Mutating a minibinder against a bacterial bleomycin resistance protein

The target is a bleomycin resistance protein from bacteria.

Target sequence: MTFAATTPALPVRRIDAAAAFYAERLGFTVLHQDSGFARVVRDEAEIHLWAASDSTWRDRDDVLERPVLSGAEDFIAGTASCRIRVTSIGSVHAELAARDVLHPTDTGRPARTDWGTLEVNALDLDGNLLTLWEPVS

Starting binder, 68 residues: GIRIELKIAAKDDDYVEKFSAVILETPDGFRLYALNQRHQRNLIIDGETLDEIFELTGRALEEILEHR

Structure prediction before any mutation:
């Protein structure tokens, strides 16, 4: 018996727009799509997109009636993250920079962490964080 | 864009978080993007004015500190 892989679930506002962003701006292939759910894959990395609440909840005038304690418990769009192990992180950075999807805090090269990785951060259409990483060899 | 660095620390323990942040103009005002890579925290905050951005950012950082 073997656990084989994990599949992140990311909350998005509109499946059709999010799936298109993954295909056109992040280089994924859409394996399946309907109005509530999509499967997107690039190489061995698969992500599931789920239709979720709008991230504008912070501006709602009814927050006292329906408080949000955390976006995670309500699966609010654009509030999640996942980490994707990659190879050749310098090339990954160059591609994502050319596609203009890097996190705005990016410094122009992969970030070296004090826990032994090189990392590149990107945002999907809804603001979910994708951290692409490679171990420092 | 406006680049800032943010650091929060607890008074009574050694809890520390650091964020790199960028504020960019948007058609409706401003947006702050802040990233704490160590804790996988990604903050995206919209405001009509810079004053509103700093007020909302302060609220978010207080919430993070309260739930540490």

All structures and binding outcomes here were predicted from computer models of the interface, and none was measured.

The first variant, Ala34Gln, produced much weaker predicted binding than the starting design. Position 34, on the binder's third strand, only grazed the target's His103 with either side chain. Elsewhere, binder Gln40 gained a backbone hydrogen bond with target Ser81, but binder Leu24, Asn42 and Ile44 lost contacts with target Pro104, His103 and Gly127, respectively. Strand side chains alternate sides, and both neighbours faced the target, so position 34 may point into the binder, where glutamine could be too large.

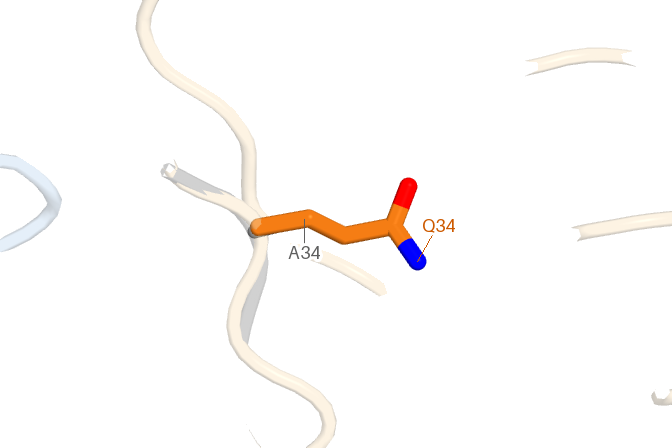
Ala34Gln, with no target residue near enough to draw; close-ups show the old side chain in gray, the new one in orange and target residues in blue. Here and below, any dashes link polar atoms that lie close in one sampled model; the description keeps to bonds found in a majority of the models.

Introducing Ile44Ala into the binder kept its predicted affinity about the same. Isoleucine, on the fourth strand, had rested against the target's Gly127, whereas alanine made no lasting contact. Binder Arg3 meanwhile gained a hydrogen bond to the backbone of target Pro104. Either the isoleucine contributed little or the new bond offset its loss. The starting design remained the incumbent, the best so far.

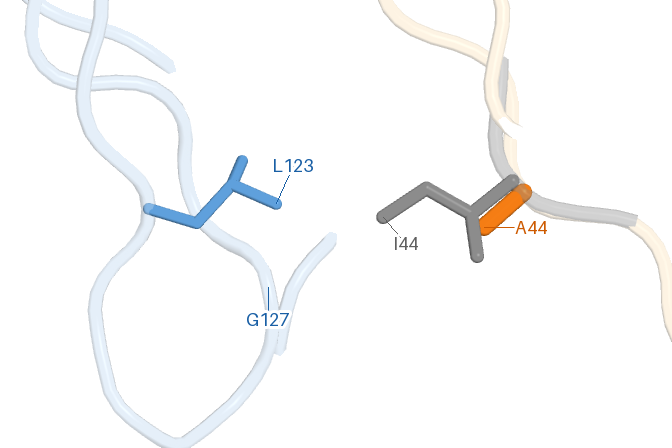
Ile44Ala beside the target's Leu123 and Gly127.

The Arg3Ser form was predicted to perform worse than the incumbent. From the first strand, arginine had brushed the target's loop at Pro104, Thr105 and Asp106, and serine had no steady contact there. A long, positive side chain may help by reaching backbone carbonyls and the acidic Asp106, even without settling in one place.

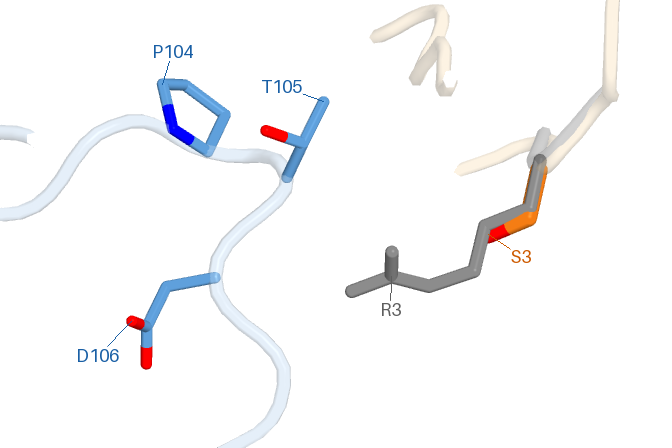
Arg3Ser with the target's Pro104, Thr105 and Asp106.

With Asn42Tyr, the binder was expected to grip the target far more loosely. Asparagine, on the fourth strand, had hydrogen-bonded to the target's His103 and the backbone of Gly127 while lying against Leu129. The tyrosine variant could not be placed with confidence, so its contacts are unknown. A large ring probably cannot reproduce the close polar fit of a short amide.

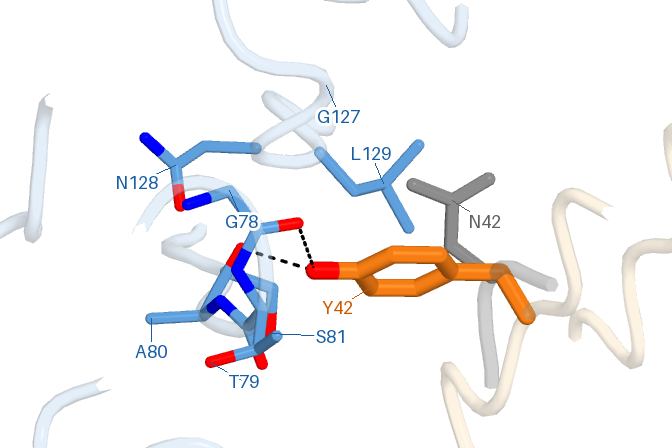
Asn42Tyr near the target's Gly78 to Ser81 and Gly127 to Leu129.

Ala34Ile gave much weaker predicted binding. The faint contact with target His103 disappeared, and binder Gln40 came away from target Leu129, although binder Arg3 bonded to the backbone of target Pro104. A polar and a hydrophobic replacement had now both fared badly, which suggests that size was the problem at position 34.

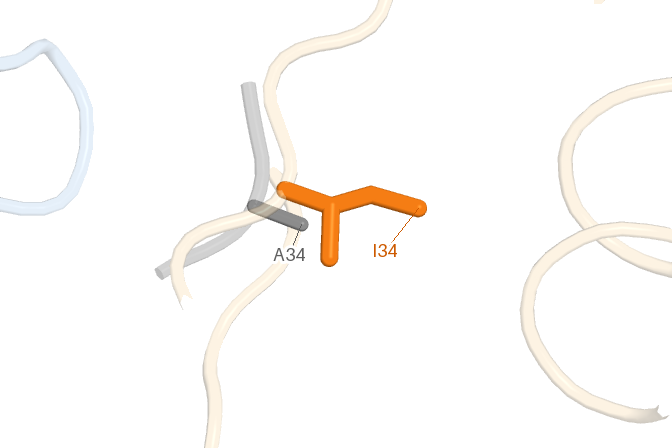
Ala34Ile, with no target residue close enough to be shown.

Putting Arg38Asp into the binder sharply lowered its predicted affinity. This loop arginine had formed a salt bridge with the target's Asp114 and leaned on Trp115. Aspartate still touched the tryptophan but lost the bridge, and the binder shifted. Binder Ser20 and Leu24 parted from target Thr105 and Pro104, and binder Gln37 lost its hydrogen bond to target Glu119. Repulsion from this acidic patch is a likely cause.

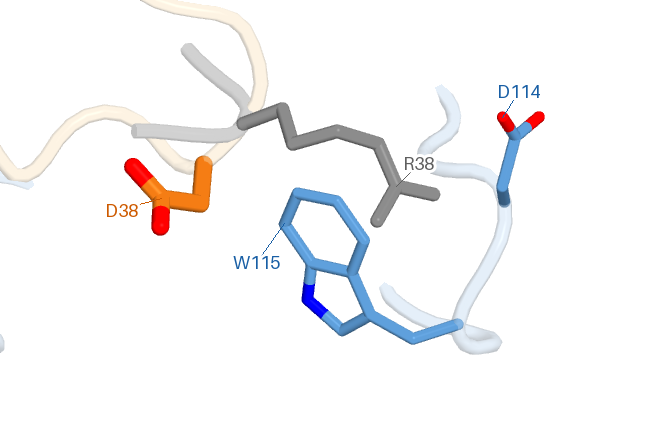
Arg38Asp with the target's Asp114 and Trp115.

Against the target, the Leu35Glu form performed far worse than the incumbent in the prediction. Leucine, on the third strand, had nestled against the target's Asn121 and Leu129. No reliable binding arrangement emerged for glutamate. Burying a charge beside a leucine would be costly, because the carboxylate must give up its surrounding water.

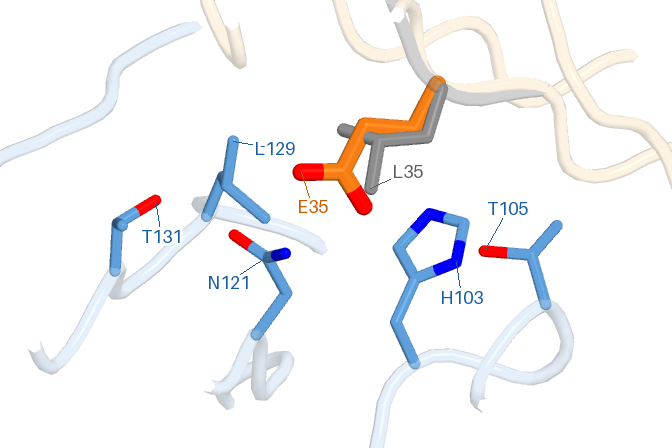
Leu35Glu, laid onto the earlier design's pose, with the target's His103, Thr105, Asn121, Leu129 and Thr131.

Once Leu35Lys was made, the modelled grip was looser than the incumbent's. Lysine kept the contacts with target Asn121 and Leu129, plausibly through its hydrocarbon stem. Binder Arg3 gained a hydrogen bond to the backbone of target Thr105, while binder Gln40 lost touch with target Leu129. Neither charge seemed to suit this site as well as leucine did.

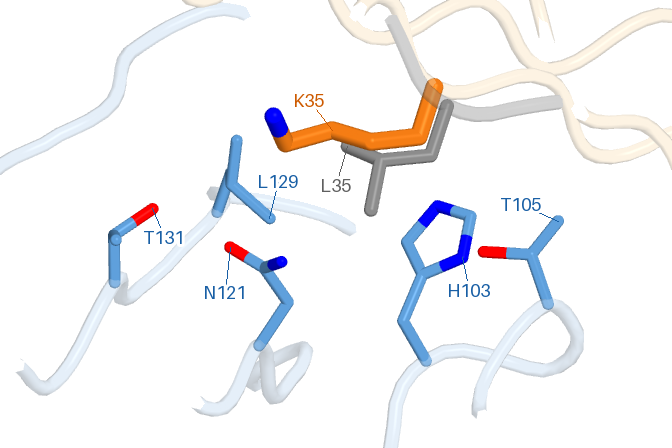
Leu35Lys among the target's His103, Thr105, Asn121, Leu129 and Thr131.

Ser20Thr produced tighter predicted binding. Both residues sat against the target's Thr105 from the second strand, but threonine adds a methyl group and generally favors strands, so it may have improved the fit or steadied the sheet. Binder Arg3 bonded to the backbone of target Pro104 and binder Glu63 met target Pro67, while binder Gln37 stopped pressing against target Glu119 but kept its hydrogen bond. This variant became the incumbent, and Thr20 was carried forward.

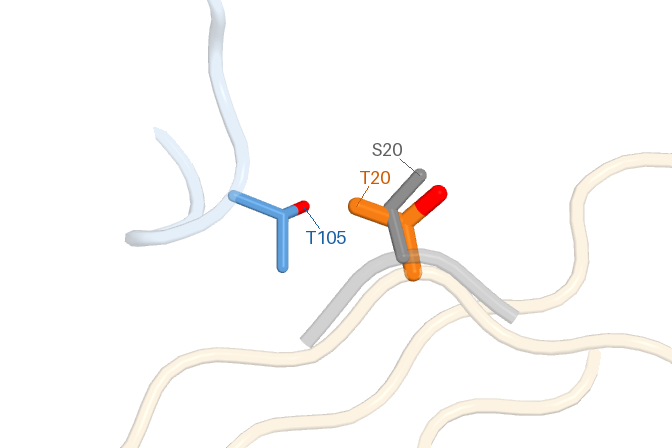
Ser20Thr next to the target's Thr105.

Adding Leu35Met lowered the predicted affinity. Methionine retained target Asn121 and Leu129 and also reached His103 and Thr105, and binder Gln37 gained a hydrogen bond to target Asn121. However, binder Gln40 no longer lay against target Ser81, and binder Glu63 left target Pro67. Touching more residues did not help. Since an uncharged replacement also fell short, leucine's compact, branched shape probably mattered along with its hydrophobicity.

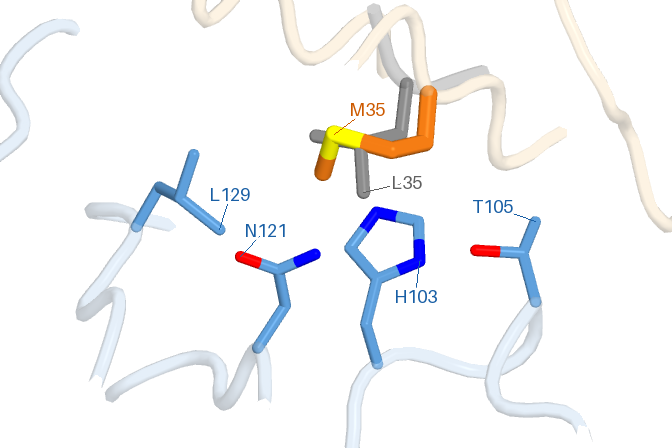
Leu35Met with the target's His103, Thr105, Asn121 and Leu129.

The Gln37Arg form was predicted to outperform the incumbent. In that design, the loop glutamine had touched the target's Trp115 and hydrogen-bonded to Glu119. Arginine kept only the tryptophan contact, so the contacts alone do not explain the gain. Its positive charge may suit the nearby target residues Asp114 and Glu119, and arginine often interacts well with aromatic rings. The new incumbent carried both Thr20 and Arg37.

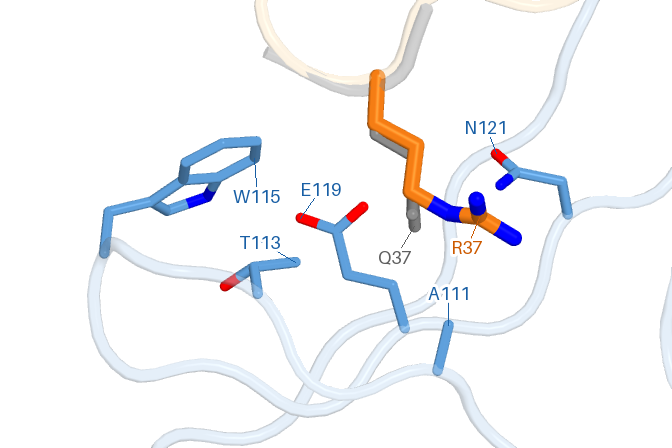
Gln37Arg with the target's Ala111, Thr113, Trp115, Glu119 and Asn121.

With Ala60Met in place, the binder was expected to hold the target about as tightly as before. Position 60 lies on the binder's helix, and neither residue made a persistent contact with the target. The extra hydrophobic length apparently found nothing useful to do, and the mutation was not kept.

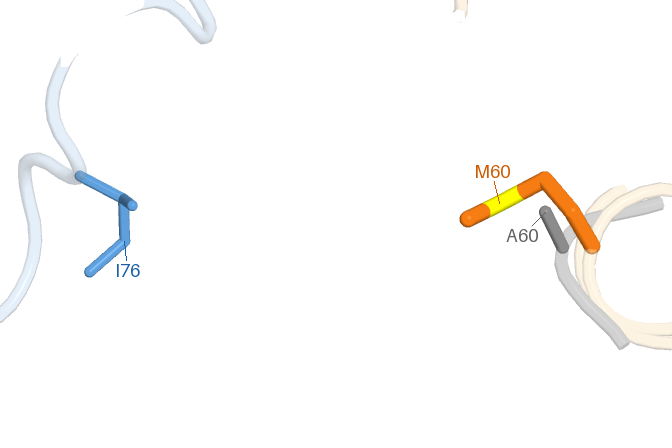
Ala60Met near the target's Ile76.

Arg59Glu left predicted binding essentially unaltered. This helix position had no stable contact with the target before or after, although binder Arg37 now touched target Ala111. Charge reversal was tolerated here, unlike at position 38, presumably because this residue lay away from the interface. The incumbent stayed as it was.

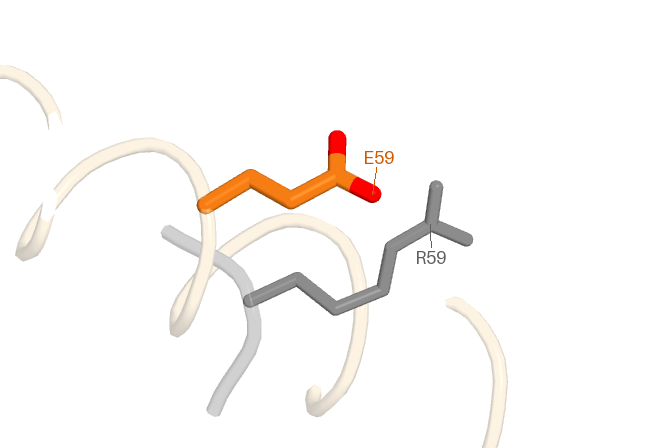
Arg59Glu, with no target residue within drawing range.

Introducing Leu35Lys again, now alongside Thr20 and Arg37, greatly reduced the predicted affinity. Lysine still lay against target Asn121 and Leu129, but binder Arg37 lost its contact with target Trp115. The penalty was larger than on the starting design, perhaps because the new positive charge also disturbed the nearby arginine.

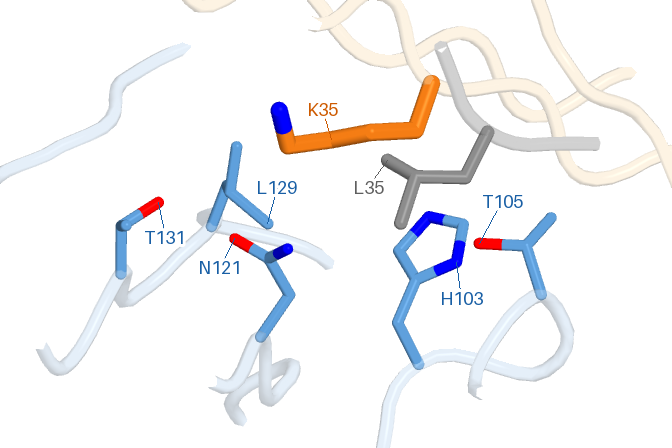
Leu35Lys in the Thr20 and Arg37 background, with the target's His103, Thr105, Asn121, Leu129 and Thr131.

The Leu24Ala form fared worse than the incumbent in the prediction. Leucine, on the second strand, had covered part of the target's Pro104, and alanine made no steady contact. Binder Ile44 picked up a contact with target Leu123, evidently without making up the difference. Proline's ring is a hydrophobic surface, and a methyl group was probably too short to reach it.

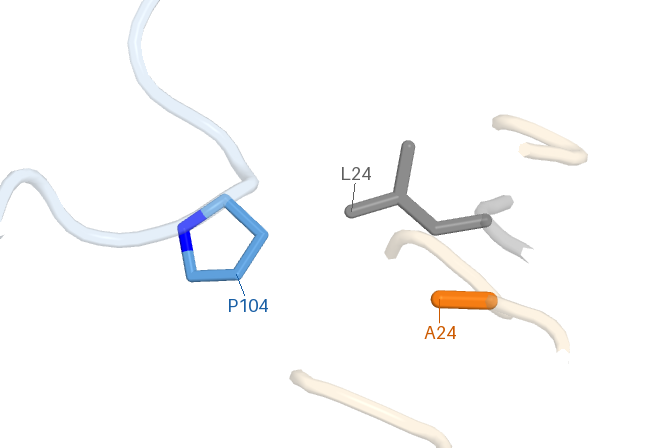
Leu24Ala beside the target's Pro104.

After Arg37Trp, the binder was predicted to grip the target much more loosely. The new tryptophan touched the target's Trp115 just as arginine had, so the contacts do not account for the drop. Tryptophan has neither arginine's charge nor the flexibility of arginine and glutamine, and a rigid, bulky ring may fit poorly in this largely polar patch.

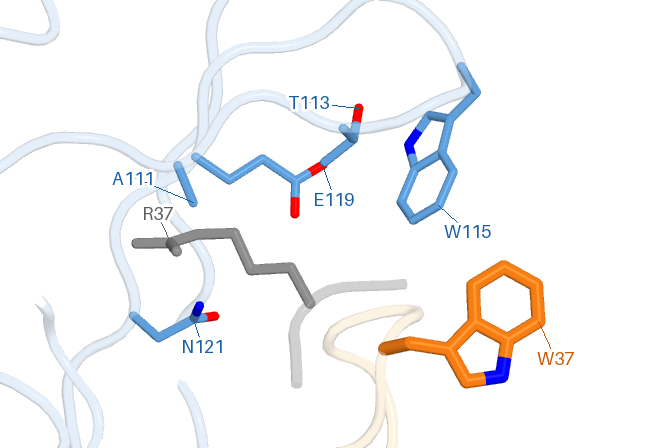
Arg37Trp with the target's Ala111, Thr113, Trp115, Glu119 and Asn121.

Tyr33Thr resulted in weaker predicted binding. On the third strand, tyrosine had spanned the target's Pro104 and Leu123. Threonine touched Pro104 and His103 but not Leu123, and binder Leu24 also slipped off target Pro104. The broad ring probably covered this hydrophobic patch in a way that a small side chain could not.

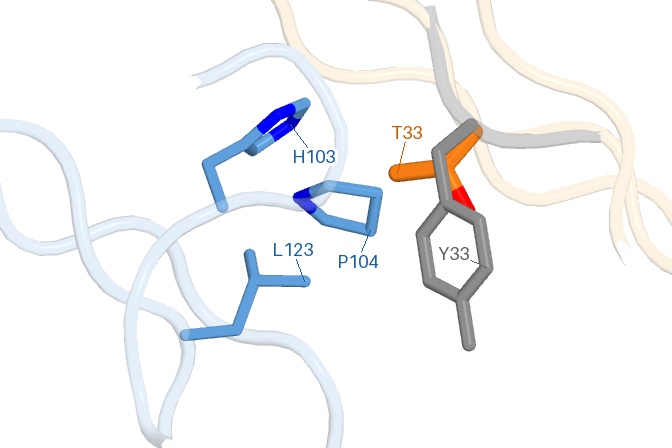
Tyr33Thr, with the old binder laid onto the new pose, beside the target's His103, Pro104 and Leu123.

Bringing Gln40Met into the binder cut its predicted affinity steeply. Glutamine, on the fourth strand, had hydrogen-bonded to the target's Ser81, Arg83 and Thr131 while fitting against Ser81 and Arg83. Methionine merely touched Arg83. Binder Arg3 gained hydrogen bonds to the backbone of target Thr105 and Asp106, but these did not compensate. As the two side chains are similar in size, the missing amide was the likely cause.

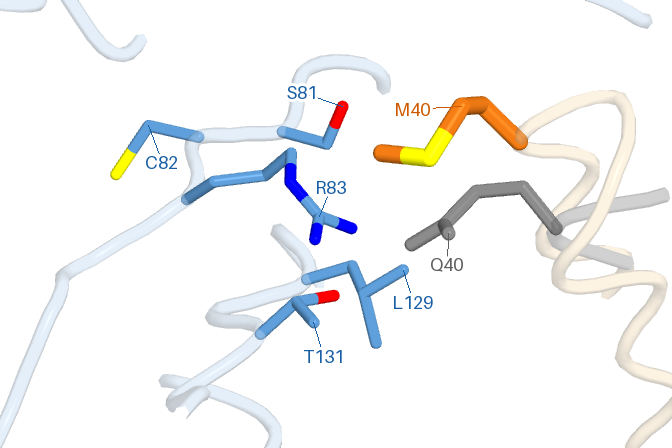
Gln40Met with the target's Ser81, Cys82, Arg83, Leu129 and Thr131.

The best design overall carried Ser20Thr and Gln37Arg. It was predicted to bind better than the starting design, and its interface was modelled with confidence.

Final binder: GIRIELKIAAKDDDYVEKFTAVILETPDGFRLYALNRRHQRNLIIDGETLDEIFELTGRALEEILEHR

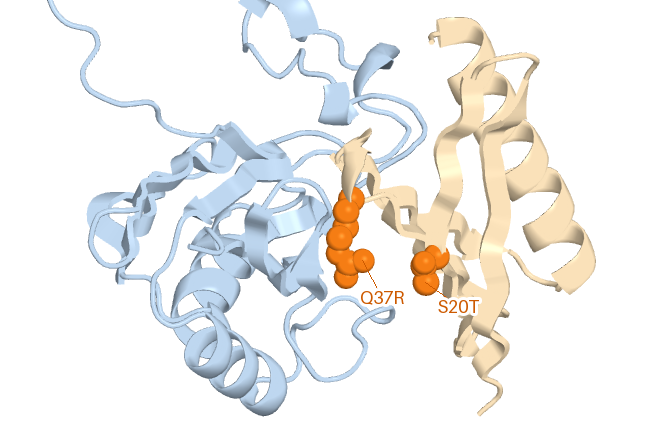
The final complex, with the target in pale blue, the binder in pale orange and the side chains that differ from the start as orange spheres.

For this target, the predictions favor a binder sheet that pairs hydrophobic cover with well-placed amides. Binder Leu35 suits the surface at target Asn121 and Leu129, while binder Leu24 and Tyr33 supply bulk over target Pro104, with the tyrosine extending to Leu123. Binder Val22, never varied, also meets that proline, and threonine is preferred to serine at position 20, against target Thr105. The polar anchors are binder Gln40, facing target Ser81, Arg83 and Thr131, and binder Asn42, facing target His103 and the Gly127 backbone.

Around the edges, the predictions favor arginine: at binder position 3 near the target's Pro104 loop, and at 37 and 38 by target Trp115 and its acidic neighbours. The salt bridge from binder Arg38 to target Asp114 was absent from the final model, so general charge complementarity may matter more than that particular pair.

The models argue against enlarging binder Ala34, placing a charge or methionine at 35, tryptophan at 37 or an acid at 38, trimming 3, 24 or 33, and exchanging the amides at 40 and 42 for hydrophobic or aromatic groups. Positions 44, 59 and 60 tolerated the substitutions tried, with no predicted gain.